# Mutating an antibody Fv against a Pediococcus bacteriocin immunity protein

The target was a bacteriocin immunity protein from Pediococcus.

Target sequence: MGEFTMNEKYQQLSELIGKAFFEPEFKSDPKIQNTITTAATQLHNHEDYTKIAVELSLGITNLYLTQHKVATILKTIYDFVADDADATKLDLQTRRNLGILSGYVRSPLNSDKIW

Starting Fv, with heavy (HC) and light (LC) chains each numbered sequentially: VH: EVQLVQSGAEVKKPGASVKVSCKASGYNVINSIMYWVRQAPGQGLEWIGEILFANGKTNFNEKFKSRATLTVDTSTSTAYLELSSLRSEDTAVYYCARNLSLAYWGQGTLVTVSS VL: DIQMTQSPSSLSASVGDRVTITCKASQNIDEGVAWFQQKPGKAPKGLIRSASSLQSGVPSRFSGSGSGTDFTLTISSLQPEDFATYYCQQNYESPWTFGQGTKVEIK

A model of the two together, with the target as the first chain:
């Protein structure tokens, strides 16, 4: 079967995160540094995988919207975590802290801001 | 199974507005971006803009920014494109498409603008 | 804006032929290219992402290559269902732009 155990998901994501550290964009972009380093720390501490996936996928998409481009490794990482990033499994306070809105949503007036 | 189902064809007069819907199913929409692309008859594809479900943040092709509005409704997993001040050259099939990979597209919505 | 130029704009080929379509970017875009297939009256379908990565469910006769400014989509042995229009798209820097398309027709 092609399904991954939770431990295998941690290991594979850790490998992808490791590859991101070697990208030129990582060295030159503080927002990418913060996104990748935060995920690396959470993985090292064995924090809840679903929470890591949600935070990482939102971080990458917000970078994409504000920087108007996304490095290939970030697209790969996004693809790896996207289906695991079920925000409905997070408690309401965590969703609020991540700025996840509900119901009918218009574009915010200050759409260039990052989470 | 991932599906994107769009609203039906529209016939509009110059100066009117049109609102196209795109209902997503089969995946977690919260962390996803919905793209909007159009194709004039016999022509190629043109990106209009994109929106993140989680927070309603957008990125637009400058060509459309003054006339296009993107919104989402997270409770119905539906994205909306509204295009105002329609002209005959806005006659096209309008598509929604999912995420950075653009692997999944809606069936298209024909909008015809004629006197 | 990054312009994507496809060639040829159309071609005629027979079942079994090897077909090569090229796409040239107006600046370096690393591997930031996707390829799409579109049949008449249908939405586009993703074939290739990141220049060479095959999308799920796409037959192995499709392949992509290139980096920088010059990219190629290859169909190793054309099948009847492959007669369509093919588009490249850059996703390196917004606004996201598409090539003008290459129509592959039956000879």
């Amino acid at each position: 079967m092609g399904e991954f155990t939770m431990n295998e998901k941690y290991q594979q994501l850790s490998e992808l995160i490791g590859k991101a550290f070697f990208e030129p964009e990582f060295k030159s972009d503080p927002k990418i540094q913060n996104t990748i380093t935060t995920a690396a720390t959470q993985l090292h501490n064995h924090e809840d995988y679903t929470k890591i996936a949600v935070e990482l996928s939102l971080g990458i998409t917000n970078l994409y919207l504000t920087q108007h481009k996304v490095a290939t490794i970030l697209k790969t990482i996004y693809d790896f975590v996207a289906d695991d990033a079920d925000a409905t499994k997070l408690d309401l306070q965590t969703r609020r802290n991540l700025g996840i809105l509900s119901g009918y949503v218009r574009s915010p007036l200050n759409s260039d801001k990052i989470w | 199974e991932v599906q994107l189902v769009q609203s039906g064809a529209e016939v509009k007069k110059p100066g009117a507005s049109v609102k196209v819907s795109c209902k997503a199913s089969g995946y977690n929409v919260i962390n996803s971006i919905m793209y909007w692309v159009r194709q004039a008859p016999g022509q190629g594809l043109e990106w209009i803009g994109e929106i993140l479900f989680a927070n309603g943040k957008t990125n637009f092709n400058e060509k459309f920014k003054s006339r296009a509005t993107l919104t989402v409704d997270t409770s119905t997993s539906t994205a909306y494109l509204e295009l105002s001040s329609l002209r005959s050259e806005d006659t096209a099939v309008y598509y929604c498409a999912r995420n950075l990979s653009l692997a999944y597209w809606g069936q298209g919505t024909l909008v015809t603008v004629s006197s | 804006d990054i312009q994507m130029t496809q060639s040829p704009s159309s071609l005629s080929a027979s079942v079994g032929d090897r077909v090569t379509i090229t796409c040239k970017a107006s600046q370096n875009i690393d591997e930031g290219v996707a390829w799409f297939q579109q049949k008449p009256g249908k939405a586009p379908k993703g074939l290739i992402r990141s220049a060479s990565s095959l999308q799920s469910g796409v037959p192995s006769r499709f392949s992509g290559s290139g980096s920088g400014t010059d990219f190629t989509l290859t169909i190793s042995s054309l099948q009847p269902e492959d007669f369509a229009t093919y588009y490249c798209q850059q996703n390196y820097e917004s606004p996201w732009t598409f090539g003008q398309g290459t129509k592959v027709e039956i000879k």

None of these antibodies was made or assayed, and every structure and effect on binding is a computed prediction.

## Trial 1: HC L100F

HC L100F, in CDR-H3, was predicted to strengthen binding greatly. The leucine had rested against target Y64, K75 and Y78. Phenylalanine kept those partners and also reached I60 and V70, suggesting that the broader ring filled this largely hydrophobic pocket better. Elsewhere, HC E50 gained a hydrogen bond to target Y64, and HC N59 gained one to the L65 backbone. This variant became the current lead.

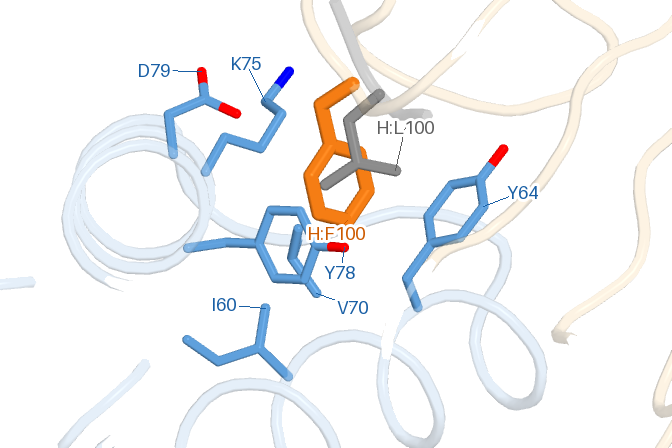
HC L100F is shown with target I60, Y64, V70, K75 and Y78, with the old side chain gray, the new one orange and target residues blue. Only one of the repeated predictions is pictured each time, with dashes for its possible hydrogen bonds; the discussion ignores those that don't recur across predictions.

## Trial 2: HC I30L, L52D and F100L

Together, HC I30L, L52D and F100L were predicted to be very harmful. No reliable binding arrangement emerged, so the new contacts were unknown. In the current lead, HC I30 lay against target A87 and I100, and HC L52 against T61 and L65. Putting a charge on the latter patch while giving up the phenylalanine could plausibly have explained the loss.

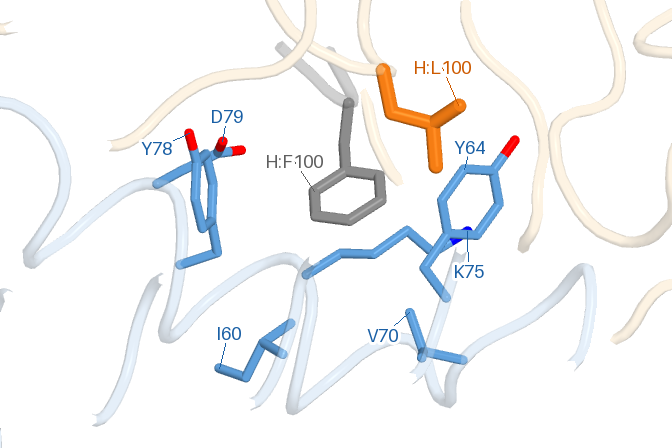
HC F100L is overlaid on the earlier pose, near target I60, Y64, V70 and Y78.

## Trial 3: HC K57Q and F100Y

The variant with HC K57Q and F100Y was predicted to bind much more weakly, and its placement was uncertain. HC K57, in CDR-H2, had formed a salt bridge to target D112, which glutamine could not reproduce, and a hydrogen bond to T66. Tyrosine may also have pushed a hydroxyl into the hydrophobic pocket. Either change could have been responsible.

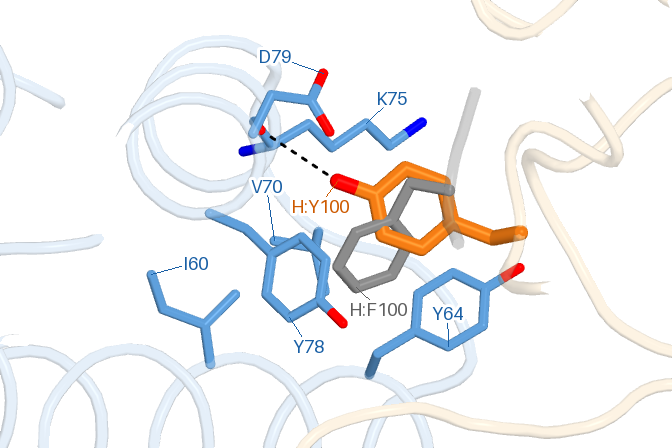
HC F100Y is shown with target I60, Y64, V70 and Y78.

## Trial 4: HC L52I, HC F100V and LC S50Y

Combining HC L52I, HC F100V and LC S50Y was predicted to destabilize the complex severely. HC I52 retained target T61 and L65, and LC Y50 traded serine's glancing contact with T72 for packing on K75. HC V100, however, reached only Y64. The antibody shifted, and HC I33 lost target Y64 and L65. An underfilled pocket seemed the likeliest cause, although valine was not tried alone.

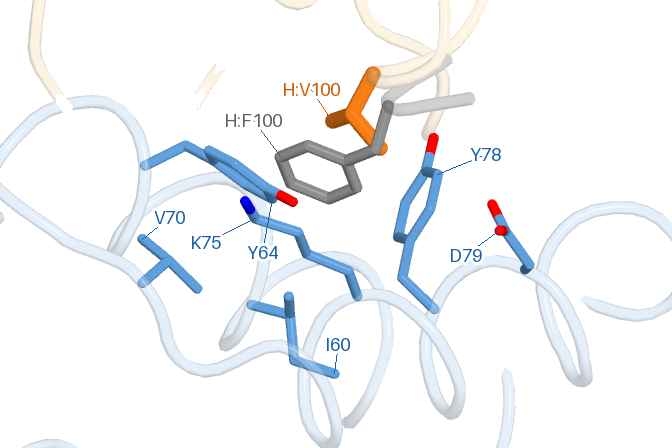
HC F100V appears beside target I60, Y64, V70, K75 and Y78.

## Trial 5: HC L52F

On its own, HC L52F was predicted to weaken binding. The ring met the same target residues as leucine, T61 and L65. CDR-H3 gained contacts with target D79, but nearer the mutation, HC N55 and N59 lost their hydrogen bonds to target N62 and the L65 backbone. The extra bulk may have disturbed CDR-H2 without finding more surface to cover.

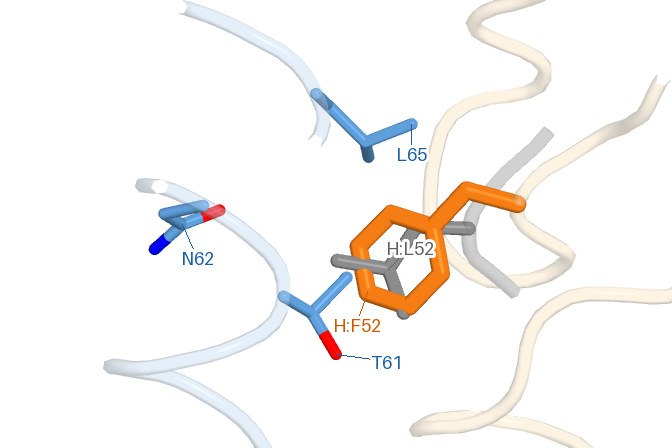
HC L52F is drawn with target T61, N62 and L65.

## Trial 6: HC S32L and A54L

With HC S32L and A54L, the Fv was predicted to bind more tightly, and this became the current lead. HC L32, like the serine, only grazed target Y78. HC L54 brushed L58 and gave up alanine's backbone hydrogen bond with target L101.

Other contacts rearranged: HC N28 moved from target D86 to T88, HC I30 and L52 lost A87 and T61 respectively, and HC N99 and F100 engaged D79. Neither leucine's own contacts explained the gain, so an effect on loop seating was possible.

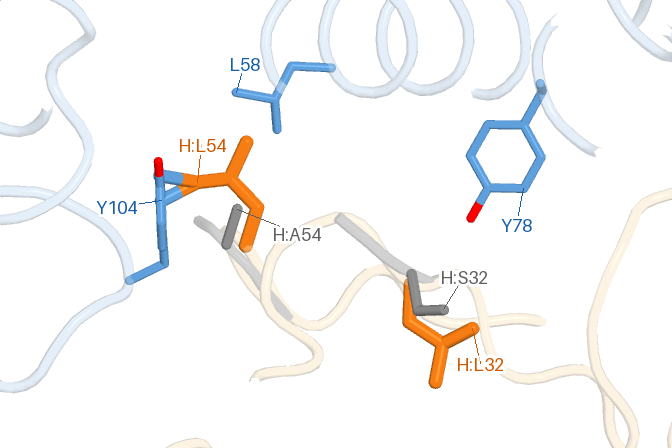
HC A54L and S32L are shown near target L58, Y78 and Y104.

## Trial 7: HC L32N, HC R98E and LC Y92K

The set of HC L32N, HC R98E and LC Y92K was predicted to weaken binding drastically. No convincing complex was obtained. HC R98 had made a salt bridge with target D83, and LC Y92 had lain against K69. Both replacements would have brought like charges together, a reasonable but unproven explanation, given that HC L32 changed too.

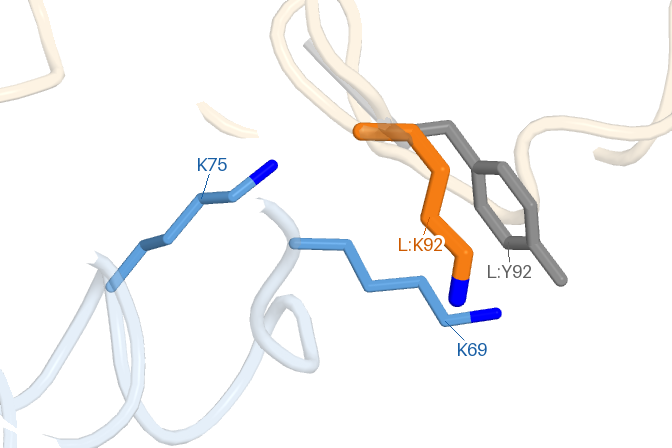
LC Y92K is shown with target K69 and K75.

## Trial 8: HC I33T and N99D

HC I33T with N99D was predicted to be harmful. In CDR-H1, isoleucine had covered target T61, Y64 and L65. Threonine replaced that packing with a hydrogen bond to T61 and another, through its backbone, to Y78. HC D99 stayed against target D79, now placing two carboxylates close together, and the pose moved. Lost hydrophobic contact and repulsion may both have contributed.

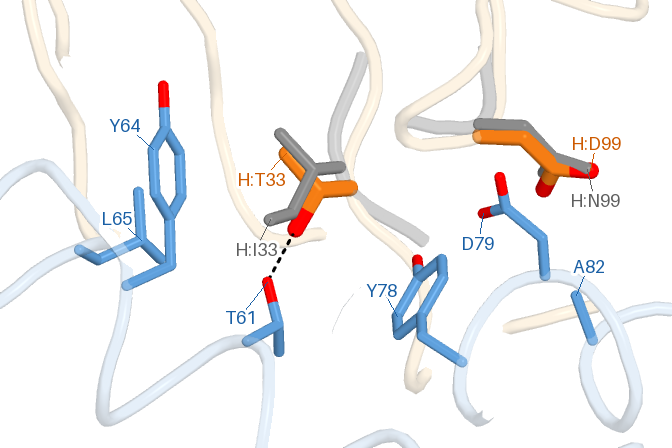
HC I33T and N99D appear with target T61, Y64, L65, Y78 and D79.

## Trial 9: HC N31R and F100R

Introducing HC N31R and F100R was predicted to destabilize the complex markedly. HC N31 had contacted target S57, L58 and Y78, whereas arginine went to A82 and S111. HC R100 kept only Y64 from the pocket and otherwise met I114 and W115 as the antibody repositioned. These long, charged side chains seemed poorly suited to either original site.

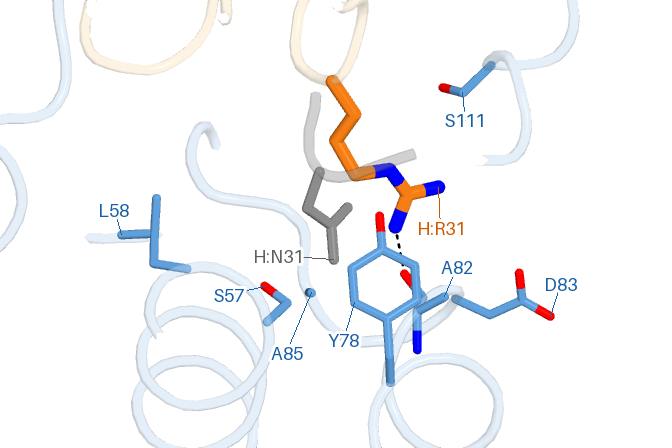
HC N31R is drawn with target S57, L58, Y78, A82 and S111.

## Trial 10: HC L32P, HC Y104P and LC Y92W

A variant carrying HC L32P, HC Y104P and LC Y92W was predicted to bind far more weakly, with no dependable pose. HC L32 and Y104 had only skimmed target Y78 and D83, while LC Y92 had rested on K69. Proline restricts the backbone and removes an amide hydrogen, so distorted loops seemed more likely than lost side-chain contacts.

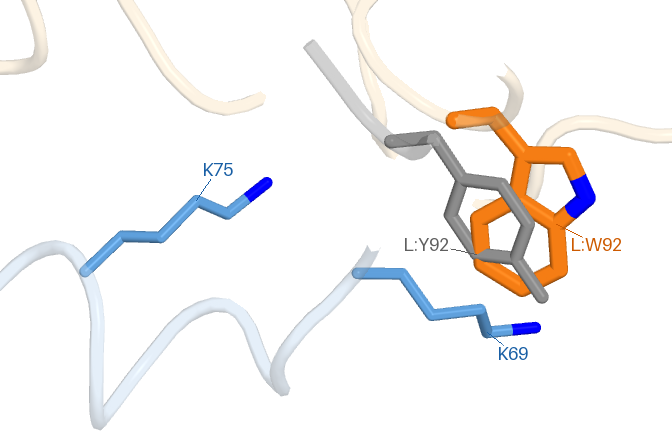
LC Y92W is superimposed on the earlier pose beside target K69 and K75.

## Trial 11: LC N91S

LC N91S, in CDR-L3, was predicted to be very harmful. Asparagine had held target K75 through both its backbone and its side chain. Serine preserved only the backbone hydrogen bond, probably because it was too short for the other. HC I33 also lost target L65. As a single mutation, this pointed clearly to the value of the asparagine side chain.

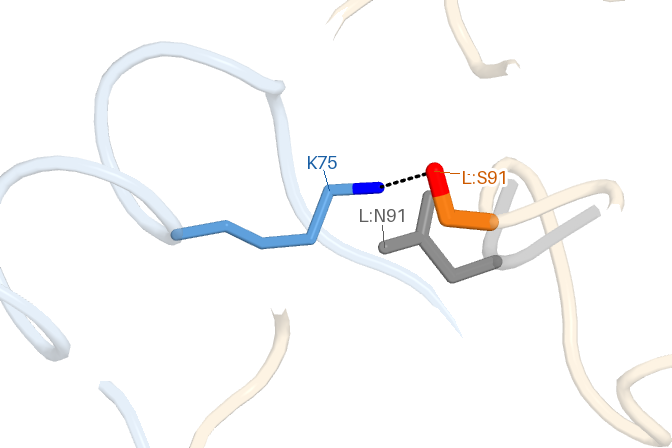
LC N91S is shown beside target K75.

## Trial 12: HC L32P and Y104P

HC L32P and Y104P, this time with LC Y92 retained, were predicted to weaken binding sharply. Again the Fv could not be placed with confidence. The prolines were therefore sufficient without the tryptophan of trial 10. Since both positions had made little target contact, one or both probably mattered for the shape of CDR-H1 or CDR-H3.

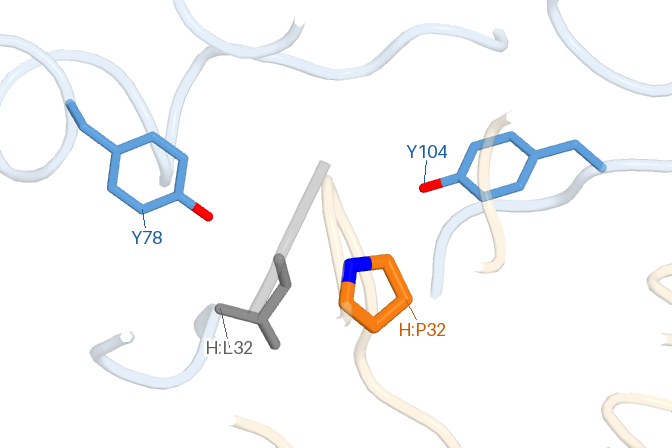
HC L32P is shown near target Y78 and Y104.

## Trial 13: LC S94T

LC S94T was predicted to be harmless, leaving binding about the same. Threonine conserved serine's backbone and side-chain hydrogen bonds with target H68 and added packing against Y64. The site apparently had room for a methyl group but gained little from it. The current lead kept its serine.

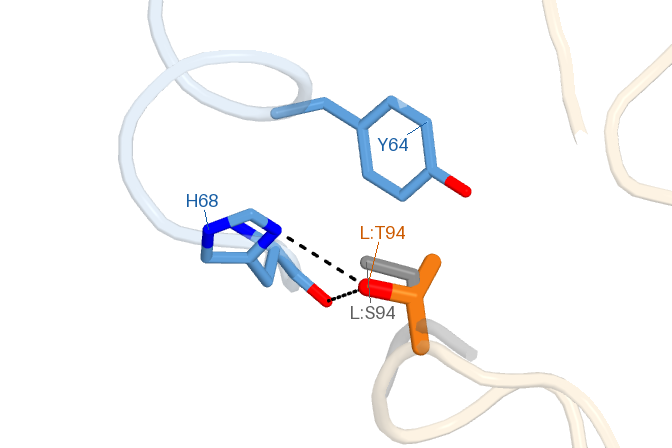
LC S94T appears with target Y64 and H68.

## Trial 14: HC Y35M, HC S101Y and LC S94H

The combination of HC Y35M, HC S101Y and LC S94H was predicted to destabilize the complex greatly. Methionine lost HC Y35's slight contact with target Y64. HC Y101 leaned on K75 and kept the backbone bond to D79, but not serine's side-chain bond. LC H94 lost both hydrogen bonds to H68. The pose shifted and HC F100 left target I60, suggesting that bulky residues fitted poorly where the serines had been.

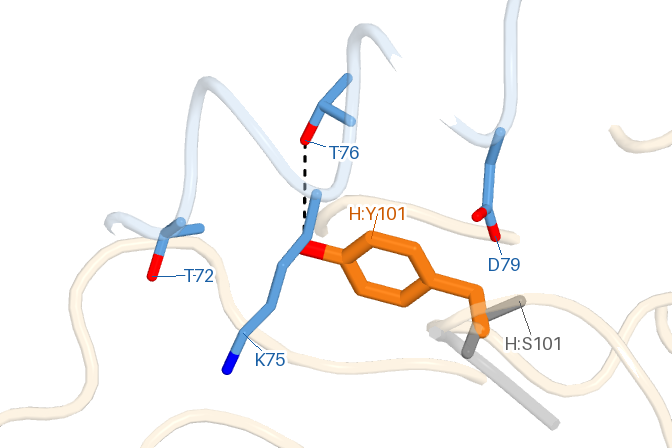
HC S101Y is drawn with target T72, K75, T76 and D79.

## Trial 15: HC I33E and L54F

Pairing HC I33E with L54F was predicted to be severely harmful, and gave no trustworthy structure of the complex. Glutamate would have put a charge on the largely nonpolar surface of target T61, Y64 and L65. Phenylalanine added bulk where leucine had just reached L58. The charge seemed the stronger suspect, but the two were not separated.

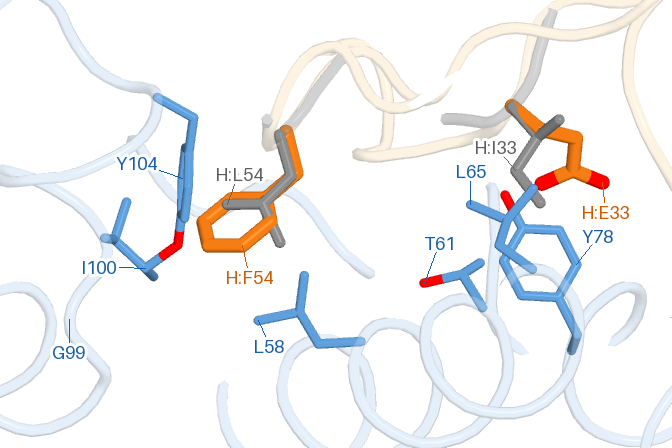
HC L54F and I33E are laid onto the earlier pose near target L58, T61, L65 and Y78.

## Trial 16: HC N99Y

The single mutation HC N99Y was predicted to weaken binding greatly. Asparagine had sat against target D79, right beside the pocket-filling HC F100. The variant had no well-defined binding mode to inspect, but a large ring here may have crowded the target helix or reshaped CDR-H3.

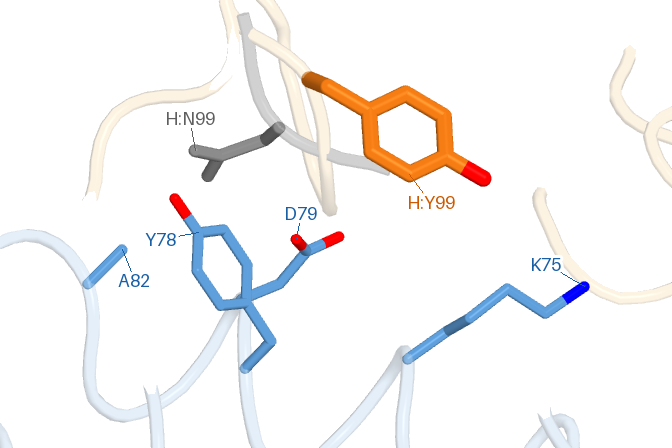
HC N99Y is overlaid on the earlier pose with target K75, Y78, D79 and A82.

## Trial 17: HC I33L, L54G and F100L

With HC I33L, L54G and F100L, the antibody was predicted to bind much more weakly. HC L33 kept isoleucine's partners, and HC G54 restored the backbone bond with target L101. HC L100, though, fell short of target I60 and V70, and in the shifted pose HC N31 lost its S57 packing and Y78 bond. Although not isolated here, the smaller residue at HC 100 fitted the lesson of trial 1.

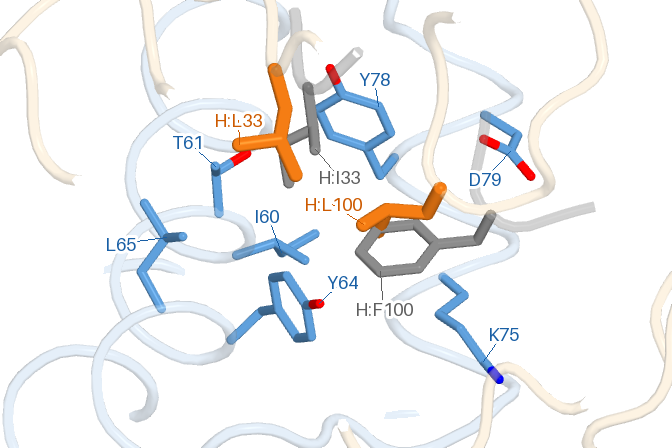
HC F100L and I33L are shown with target I60, T61, Y64, L65 and Y78.

## Trial 18: HC N28S, HC N31L and LC S94T

Together, HC N28S, HC N31L and LC S94T were predicted to stabilize the complex, and all were kept. HC S28 contacted target D86, where asparagine had met T88. HC L31 gave up the hydrogen bond to S57 but kept its other contacts and reached V54, plausibly suiting this hydrophobic patch better. LC T94 behaved as in trial 13, while HC I30 and L52 recovered target A87 and T61. Since LC S94T alone had been neutral, the gain probably came from one or both CDR-H1 mutations.

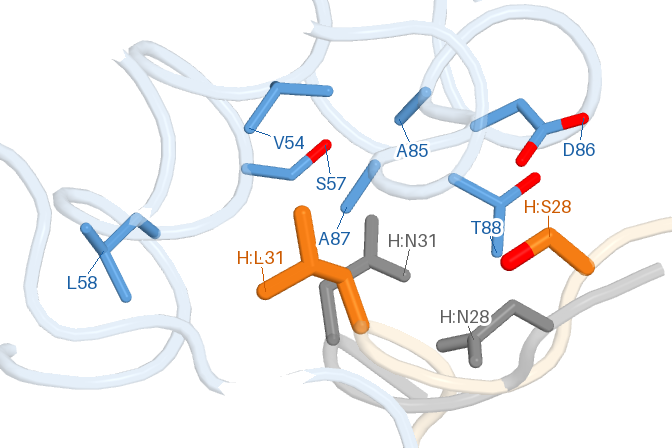
HC N31L and N28S appear with target V54, S57, L58, D86 and T88.

## What this target wants from a binder

The best design came from trial 18 and carried HC N28S, N31L, S32L, A54L and L100F with LC S94T. It was predicted to bind far more tightly than the starting Fv, with a confidently modelled interface.

Final sequence: VH: EVQLVQSGAEVKKPGASVKVSCKASGYSVILLIMYWVRQAPGQGLEWIGEILFLNGKTNFNEKFKSRATLTVDTSTSTAYLELSSLRSEDTAVYYCARNFSLAYWGQGTLVTVSS VL: DIQMTQSPSSLSASVGDRVTITCKASQNIDEGVAWFQQKPGKAPKGLIRSASSLQSGVPSRFSGSGSGTDFTLTISSLQPEDFATYYCQQNYETPWTFGQGTKVEIK

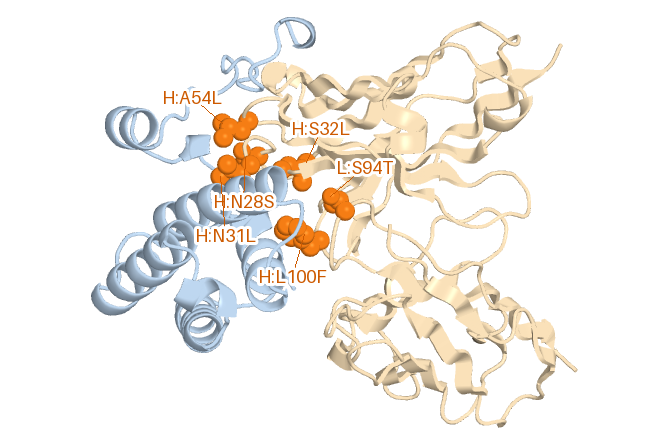
The final complex is shown with the target pale blue, the binder pale orange and the mutated side chains as orange spheres.

Above all, the predictions favored phenylalanine at HC 100, filling the pocket of target I60, Y64, V70, K75 and Y78. Aliphatic residues suited the neighboring helical surface: HC L31 on target V54 and L58, HC I33 on T61, Y64 and L65, and HC L52 on T61 and L65. The leucines at HC 32 and 54 helped as a pair, for unclear reasons.

Around this core, the predictions favored well-matched polar groups: LC N91 at target K75, serine or threonine at LC 94 for H68, HC S101 and a compact, neutral HC N99 at D79, and HC R98 opposite D83. HC E50 and LC W96 also hydrogen-bonded to target Y64, though neither was varied.

Single mutations argued against aromatic bulk at HC 52 or 99 and against shortening LC N91. Combined mutations, less conclusively, argued against smaller or more polar residues at HC 100, charges on the hydrophobic patches, like charges facing target D79, D83 or K69, and prolines at HC 32 and 104.